# Mutations in a nanobody designed against HxsD

The target was the His-Xaa-Ser system protein HxsD from Flavobacteriaceae.

Target sequence: MDKNLALFTQINSLSYWLLQESNFKSSVSLDATDDSFFISIKDGLESIYKHHIEDFSKKDQRFLRIELSSIVSHLLQIKRSVQKHKQAS

Starting nanobody, numbered sequentially along the chain: EVQLVESGGGLVQPGGSLRLSCAASRFTLSDGDNYWVRQAPGKGLEWVSEIDKDGGDTKYPDSVKGRFTISRDNAKNTLYLQMNSLRPEDTAVYYCAAIGIVEDDDGEEFLVLYRGQGTLVTVSS

Here is the predicted structure of the unmutated complex.
């Protein structure tokens, strides 16, 4: 399986989980016109995480693999935080 | 906690050589692919080498191909980068990185990045 495709799938799955299971607003965009990838997680108006990859189509596949896996790591941290808060309430 | 610790950086003259090391703990490097990446002052991350989990397939971008060699000693759980014919453009903080698999409480597996603190390489006359 293409690891970058798997990583995009994981990012979308985690973002969707946050939308369903928390009050956070998630936005994920892969925009061919701007040649960019963007993710934002917000708590109300406050941005708690964002990541932007410019010149997306020009990036080496290994660079993308590293950047995207870093995003997955951060989203998992946010998911764990949400789960811990739910258990404590 | 997974730890990756880089060492071997320093000041070297153009044309010189350095060997970087990355010792891993609480994570087996041969369970996945390993990387060296670098960040020059004021620039983004750049990938400079990859070794696959089996150790037989190594990859390099054209900017370092023929000058840099990645290797891994599985018995020592240590990743290496041999850098030869160094140029001022190679000046950067060098990080080792590994993509691992973690399983969350729901049993789903995720590809995650582990990265060390970095070691500074300065190539200057």

All structures and binding outcomes here were computed, with no experimental measurements behind them.

## I99D/F110T/L111Y/L113Y

The first round, I99D/F110T/L111Y/L113Y, was predicted to be a large regression from the starting baseline. In the binder's CDR3, I99 had rested against target R65 and S69, F110 against Q10, L14, V72 and L76, L111 against L7, and L113 against I66, S69 and S70. The mutant could not be placed reliably, perhaps because its more polar side chains suited these partly hydrophobic helices poorly.

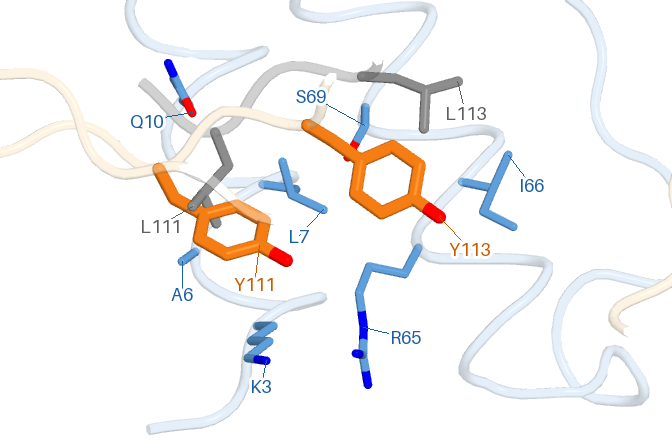
L111Y/L113Y (old side chains gray, new orange) beside target L7, Q10, I66 and S69 (blue). These views use one predicted model apiece and draw its polar contacts as dashes; the description keeps to bonds found in a majority of the models.

## L113N

After L113N, the binder showed a loss in predicted affinity. Asparagine still touched target S69 and S70, and backbone hydrogen bonds linked it to S69 and S73, but it no longer reached I66. Binder I99 also lost target S69. Polar bonding apparently could not replace leucine's nonpolar contact.

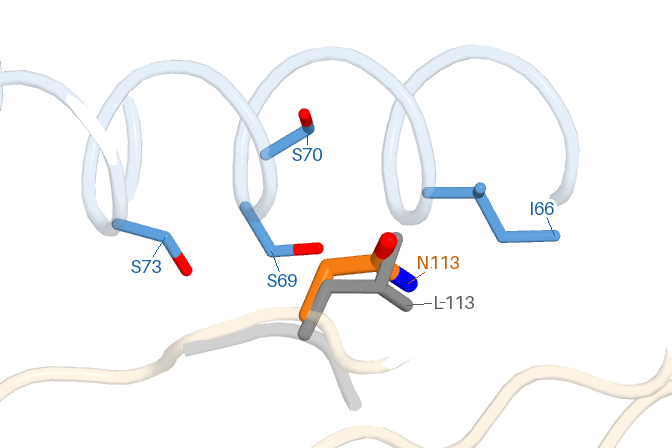
L113N beside target I66, S69, S70 and S73.

## L111I

Introducing L111I was expected to tighten binding, and it entered the baseline. Isoleucine preserved the contact with target L7 and the backbone hydrogen bond to Q10, while binder I99 loosened from target R65 and S69. The contacts did not explain the gain, although isoleucine's β-branching may have steadied the loop.

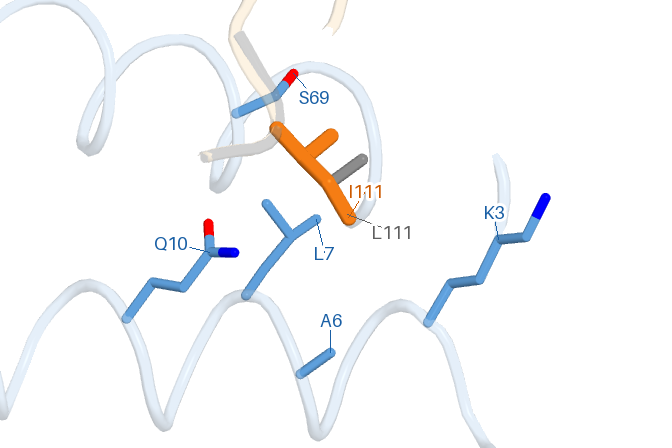
L111I beside target K3, A6, L7 and Q10.

## E50Y/K59D/E109Q/F110S

Modeling suggested that, upon E50Y/K59D/E109Q/F110S, the binder lost affinity. In CDR2, D59 replaced a like charge near target R62 with a salt bridge, but Y50 surrendered glutamate's bridge to that arginine. In CDR3, Q109 lost the backbone hydrogen bond to target Q10, and the small S110 only grazed the patch phenylalanine had covered. These losses presumably outweighed the new bridge.

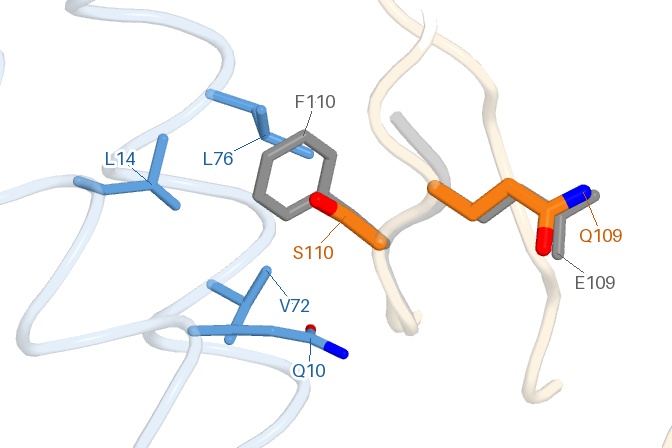
E109Q/F110S beside target Q10, L14, V72 and L76.

## T28N

As a variant of the baseline, T28N was predicted to be a much weaker binder. Neither residue at this CDR1 position steadily touched the target. Elsewhere, binder E109 lost its bond to target Q10 and V112 left target S73, while I111 gained contact with Q10. The effect was presumably indirect.

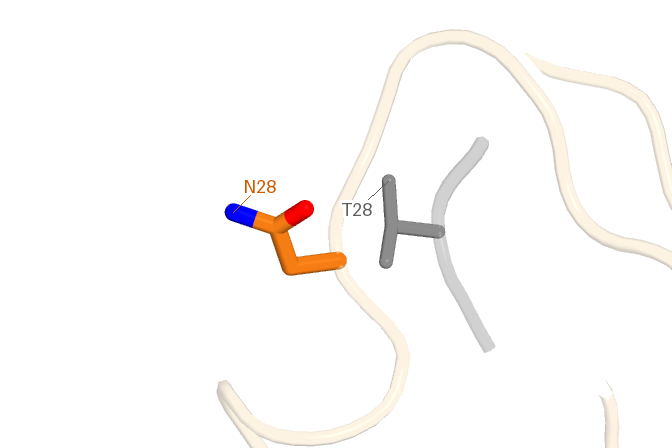
T28N, with no target residue close enough to draw.

## I99V

I99V was computed to be a large step back from the baseline. Binder I99 had only brushed target R65 and S69, and valine, a carbon shorter, brushed S69 alone. So small a contact change did not account for the loss.

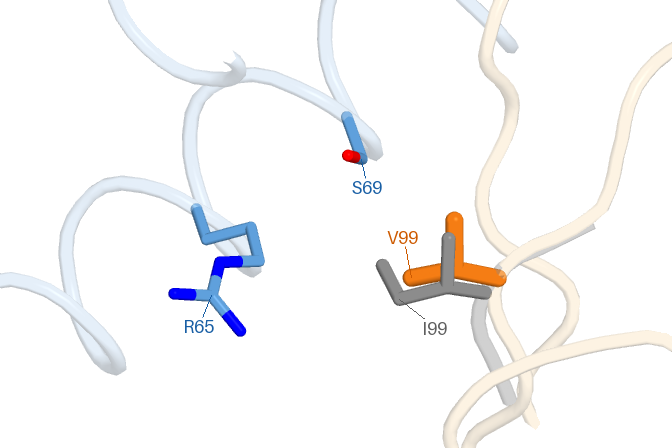
I99V beside target R65 and S69.

## D106G

After D106G, predicted affinity fell sharply. This CDR3 aspartate had made only marginal contact with target K79, and glycine made no steady contact. Lost long-range attraction to the lysine, or a more flexible loop, might have been responsible.

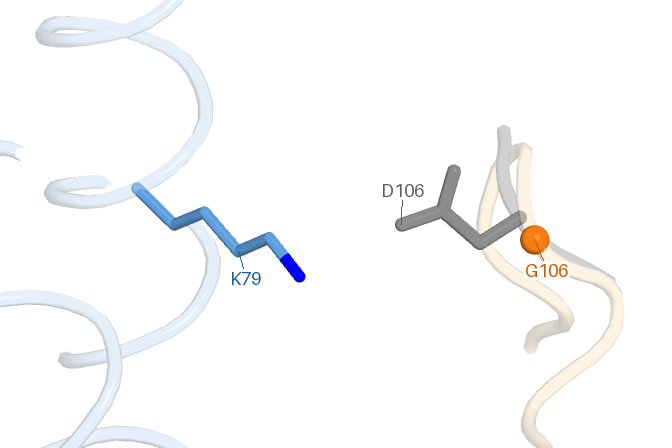
D106G beside target K79.

## D33R/E109H/F110I/I111V

Adding D33R/E109H/F110I/I111V was expected to weaken binding greatly, and no dependable complex emerged. Binder D33 had formed a salt bridge with target R65, so arginine probably brought repulsion. The other mutations altered the CDR3 segment lying against target L7, Q10, L14, V72 and L76, and their effects could not be separated.

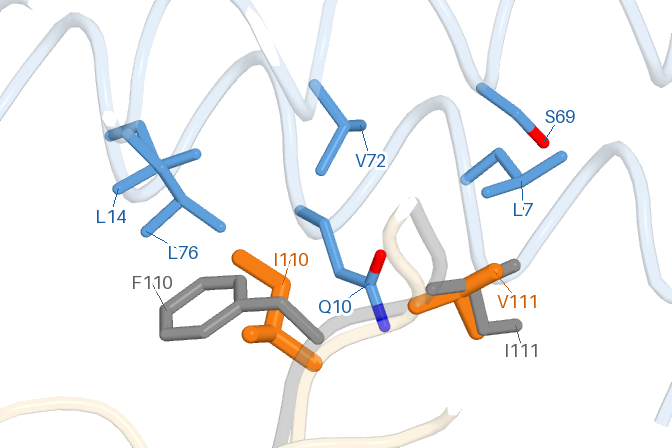
F110I/I111V beside target L7, Q10, L14, V72 and L76.

## D33T/E50D/K59I/L113P

Modeling indicated that D33T/E50D/K59I/L113P cost the binder affinity. Binder T33 traded the salt bridge with target R65 for a hydrogen bond, while D50 still paired with target R62 and I59 removed a like charge beside it. Binder P113, lacking a backbone NH, lost the hydrogen bonds to target S69 and S73, and it also missed I66. Both the threonine and the proline were plausible contributors.

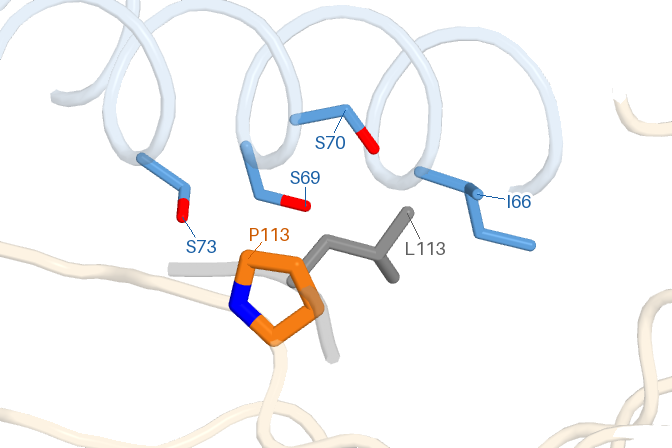
L113P beside target I66, S69, S70 and S73.

## K59R/I99D/E109L/L113N

The K59R/I99D/E109L/L113N variant was predicted to be a far weaker binder, with no trustworthy bound structure. It kept a positive charge at binder position 59, which had faced target R62, and repeated the unfavorable L113N. It also put a charge at position 99 and replaced E109, which had bonded to target Q10. No single cause could be assigned.

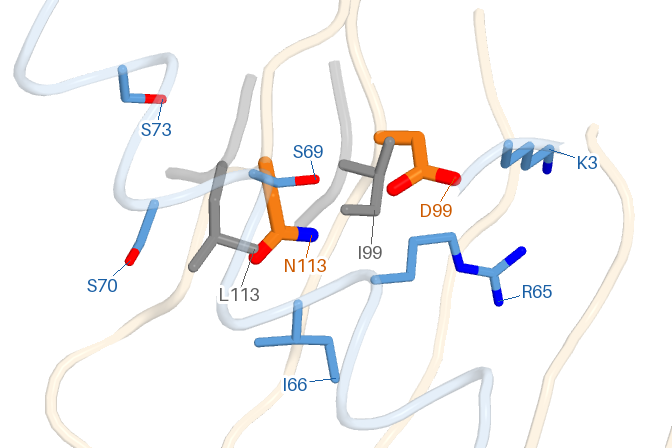
I99D/L113N beside target R65, I66, S69, S70 and S73.

## L113M

L113M marked a severe predicted regression, leaving the binding mode uncertain. Methionine is nonpolar, but longer and more flexible than leucine. The site formed by target I66, S69 and S70 therefore seemed to depend on shape as well as hydrophobicity.

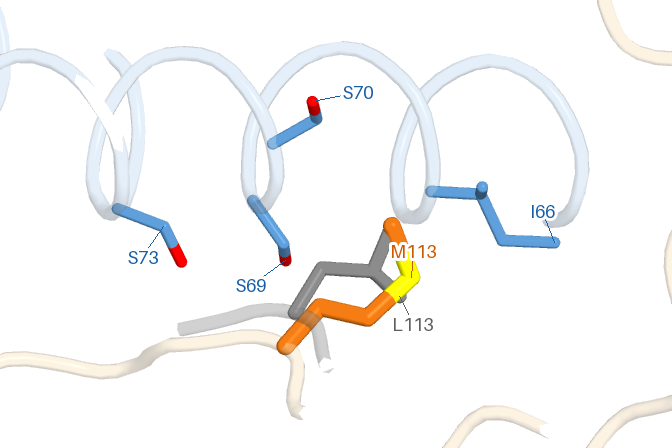
L113M beside target I66, S69, S70 and S73.

## D54E/I99V/G100P/F110W

After D54E/I99V/G100P/F110W, the binder showed a gain in predicted affinity, and all four mutations joined the baseline. Binder W110 covered target Q10, L14, V72 and L76, as phenylalanine had. Binder E54 and P100 made no steady contact, V99 skimmed target S69, and V112 loosened from target S73. The larger ring may have filled the patch better, and proline may have stiffened CDR3, but neither was tested alone. I99V, harmful by itself, was evidently tolerated or outweighed here.

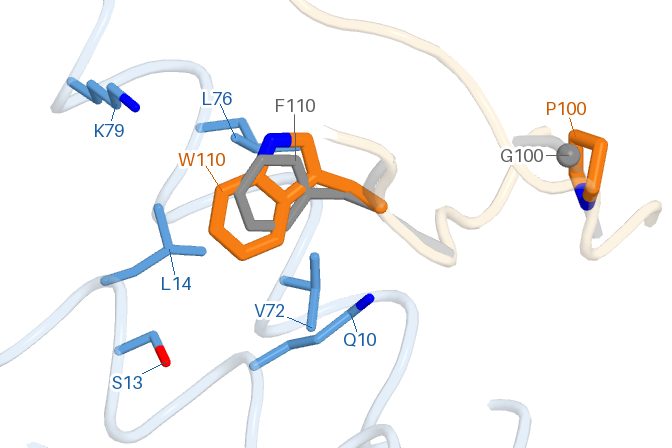
G100P/F110W, with target Q10, L14, V72 and L76.

## I101T

Adding I101T was expected to make little difference to binding, and it was not kept. Neither side chain at this CDR3 position steadily engaged the target, consistent with its tolerance of a polar group. A new contact between framework W47 and target F63 brought no evident benefit.

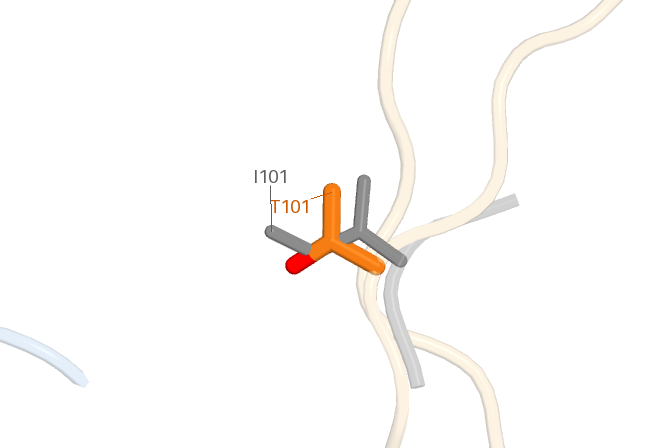
I101T, with no target residue near enough to show.

## W110M

Modeling suggested a large loss of affinity upon W110M. Methionine reached target Q10, L14 and L76 but not V72, and binder E109 lost its backbone bond to target Q10. A slender chain apparently could not substitute for a broad ring.

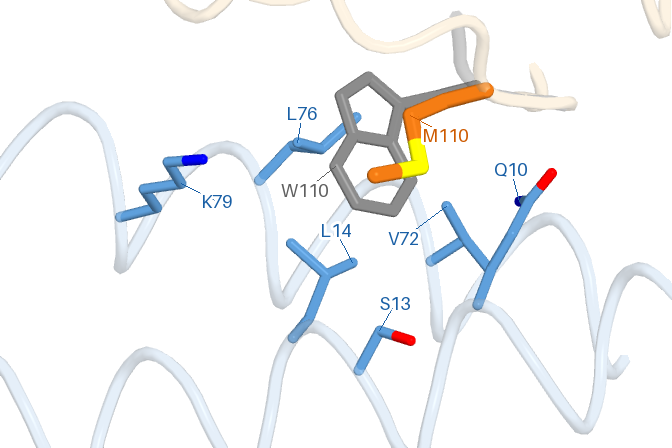
W110M beside target Q10, L14, V72 and L76.

## D104E

As a variant of the baseline, D104E was predicted to bind about equally well, and it was not retained. Binder D104 had scarcely reached target K79, whereas the longer glutamate formed a salt bridge with R80. Such bridges can yield little once desolvation and lost mobility are paid for.

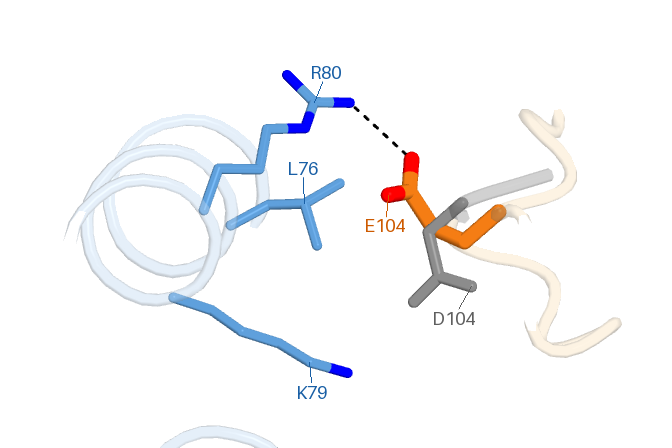
D104E beside target L76, K79 and R80.

## V112L

V112L was a major computed setback, and the binder found no reliable placement. Binder V112 had lightly touched target S69, V72, S73 and L76. Leucine may have been too bulky for that space, or the loop may have needed valine's β-branching.

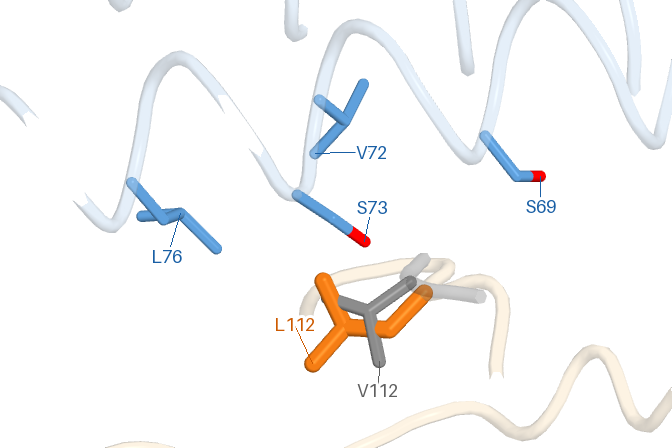
V112L beside target S69, V72, S73 and L76.

## W110A

After W110A, the binder showed a steep drop in predicted affinity. Alanine lost target L14 and only grazed Q10, V72 and L76, and binder E109 again lost its bond to target Q10. This supported the inference that the patch needed a large side chain.

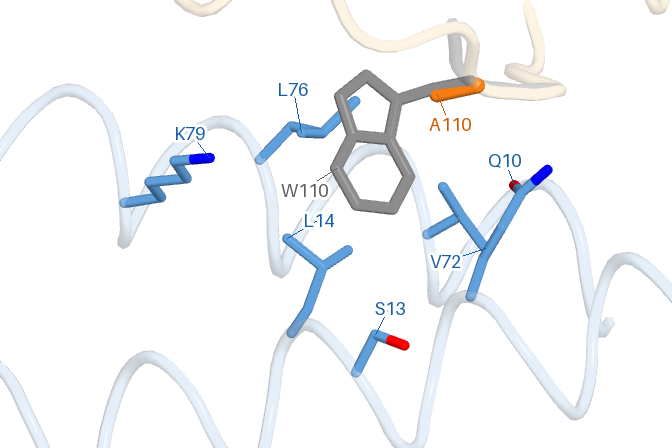
W110A beside target Q10, L14, V72 and L76.

## K53A/W110F/I111V/L113F

Adding K53A/W110F/I111V/L113F was expected to make binding much weaker. Binder F110 and F113 kept their predecessors' partners, and position 53 had none before or after. Binder V111 held target L7 and its backbone bond to Q10 but no longer packed against that glutamine, to which binder E109 also lost its bond. These modest changes explained the loss only partly.

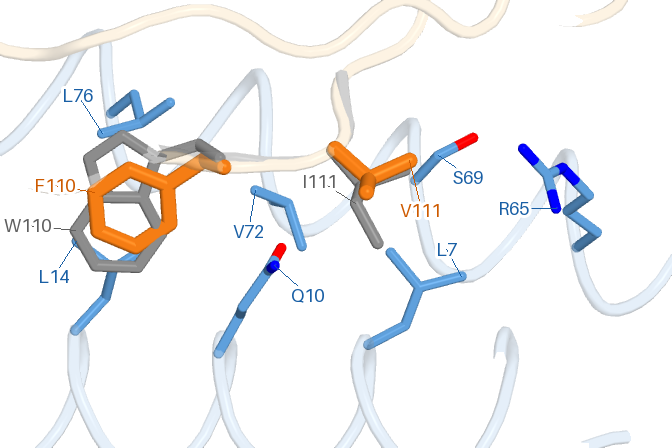
W110F/I111V beside target L7, Q10, L14, V72 and L76.

## L29F

Modeling suggested that, upon L29F, the binder gained affinity, and the mutation was kept. Neither residue at this CDR1 position steadily touched the target, but the close approach of like charges between binder K59 and target R62 disappeared. Phenylalanine may have acted indirectly, by adjusting how the loops sat.

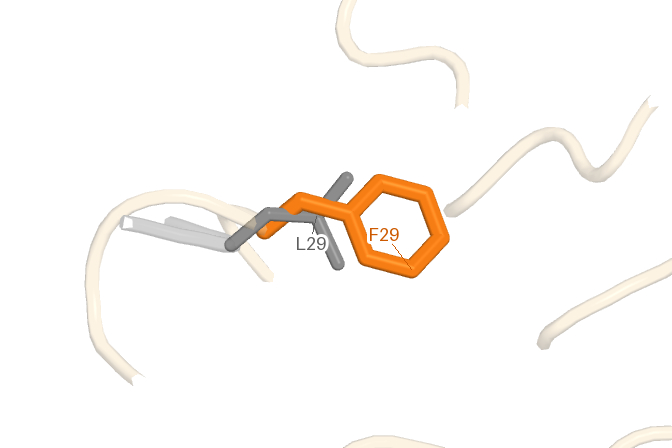
L29F, with no target residue within drawing range.

## L29F/D54E/I99V/G100P/F110W/L111I together

The best design carried these six mutations and had a confidently modeled interface. It was predicted to bind far better than the starting nanobody.

Final sequence: EVQLVESGGGLVQPGGSLRLSCAASRFTFSDGDNYWVRQAPGKGLEWVSEIDKEGGDTKYPDSVKGRFTISRDNAKNTLYLQMNSLRPEDTAVYYCAAVPIVEDDDGEEWIVLYRGQGTLVTVSS

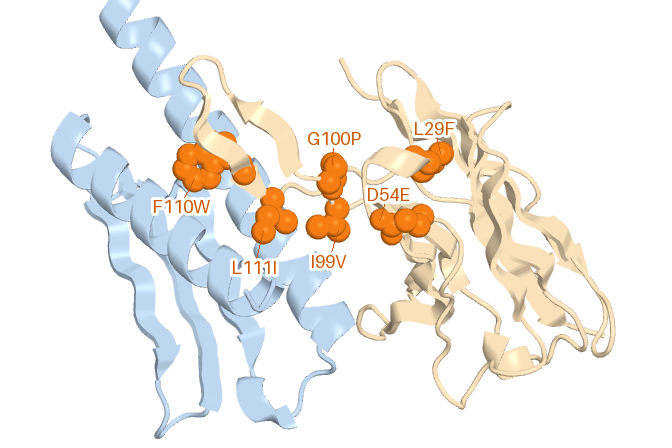
The final complex, with the target pale blue, the binder pale orange and the mutated side chains as orange spheres.

The predictions favored a hydrophobic CDR3 segment laid against the target's helices. Binder position 110 called for a large aromatic, tryptophan in the best design, over target Q10, L14, V72 and L76. Position 111 favored isoleucine against target L7, position 112 valine over leucine, and position 113 leucine against target I66, S69 and S70. Backbone hydrogen bonds tied binder E109 and I111 to target Q10, and binder L113 to target S73.

Around the target's basic residues, the favored designs kept acidic and aromatic partners. In the final model, binder D33 paired with target K3 and binder E50 with target R62 and R65, while binder Y35, W47 and K59 lay against R62.

The predictions argued against small or flexible side chains at binder position 110, extra bulk at 112, and replacing L113. They also counseled caution where contact was light or absent, since T28N, I99V and D106G were each costly alone.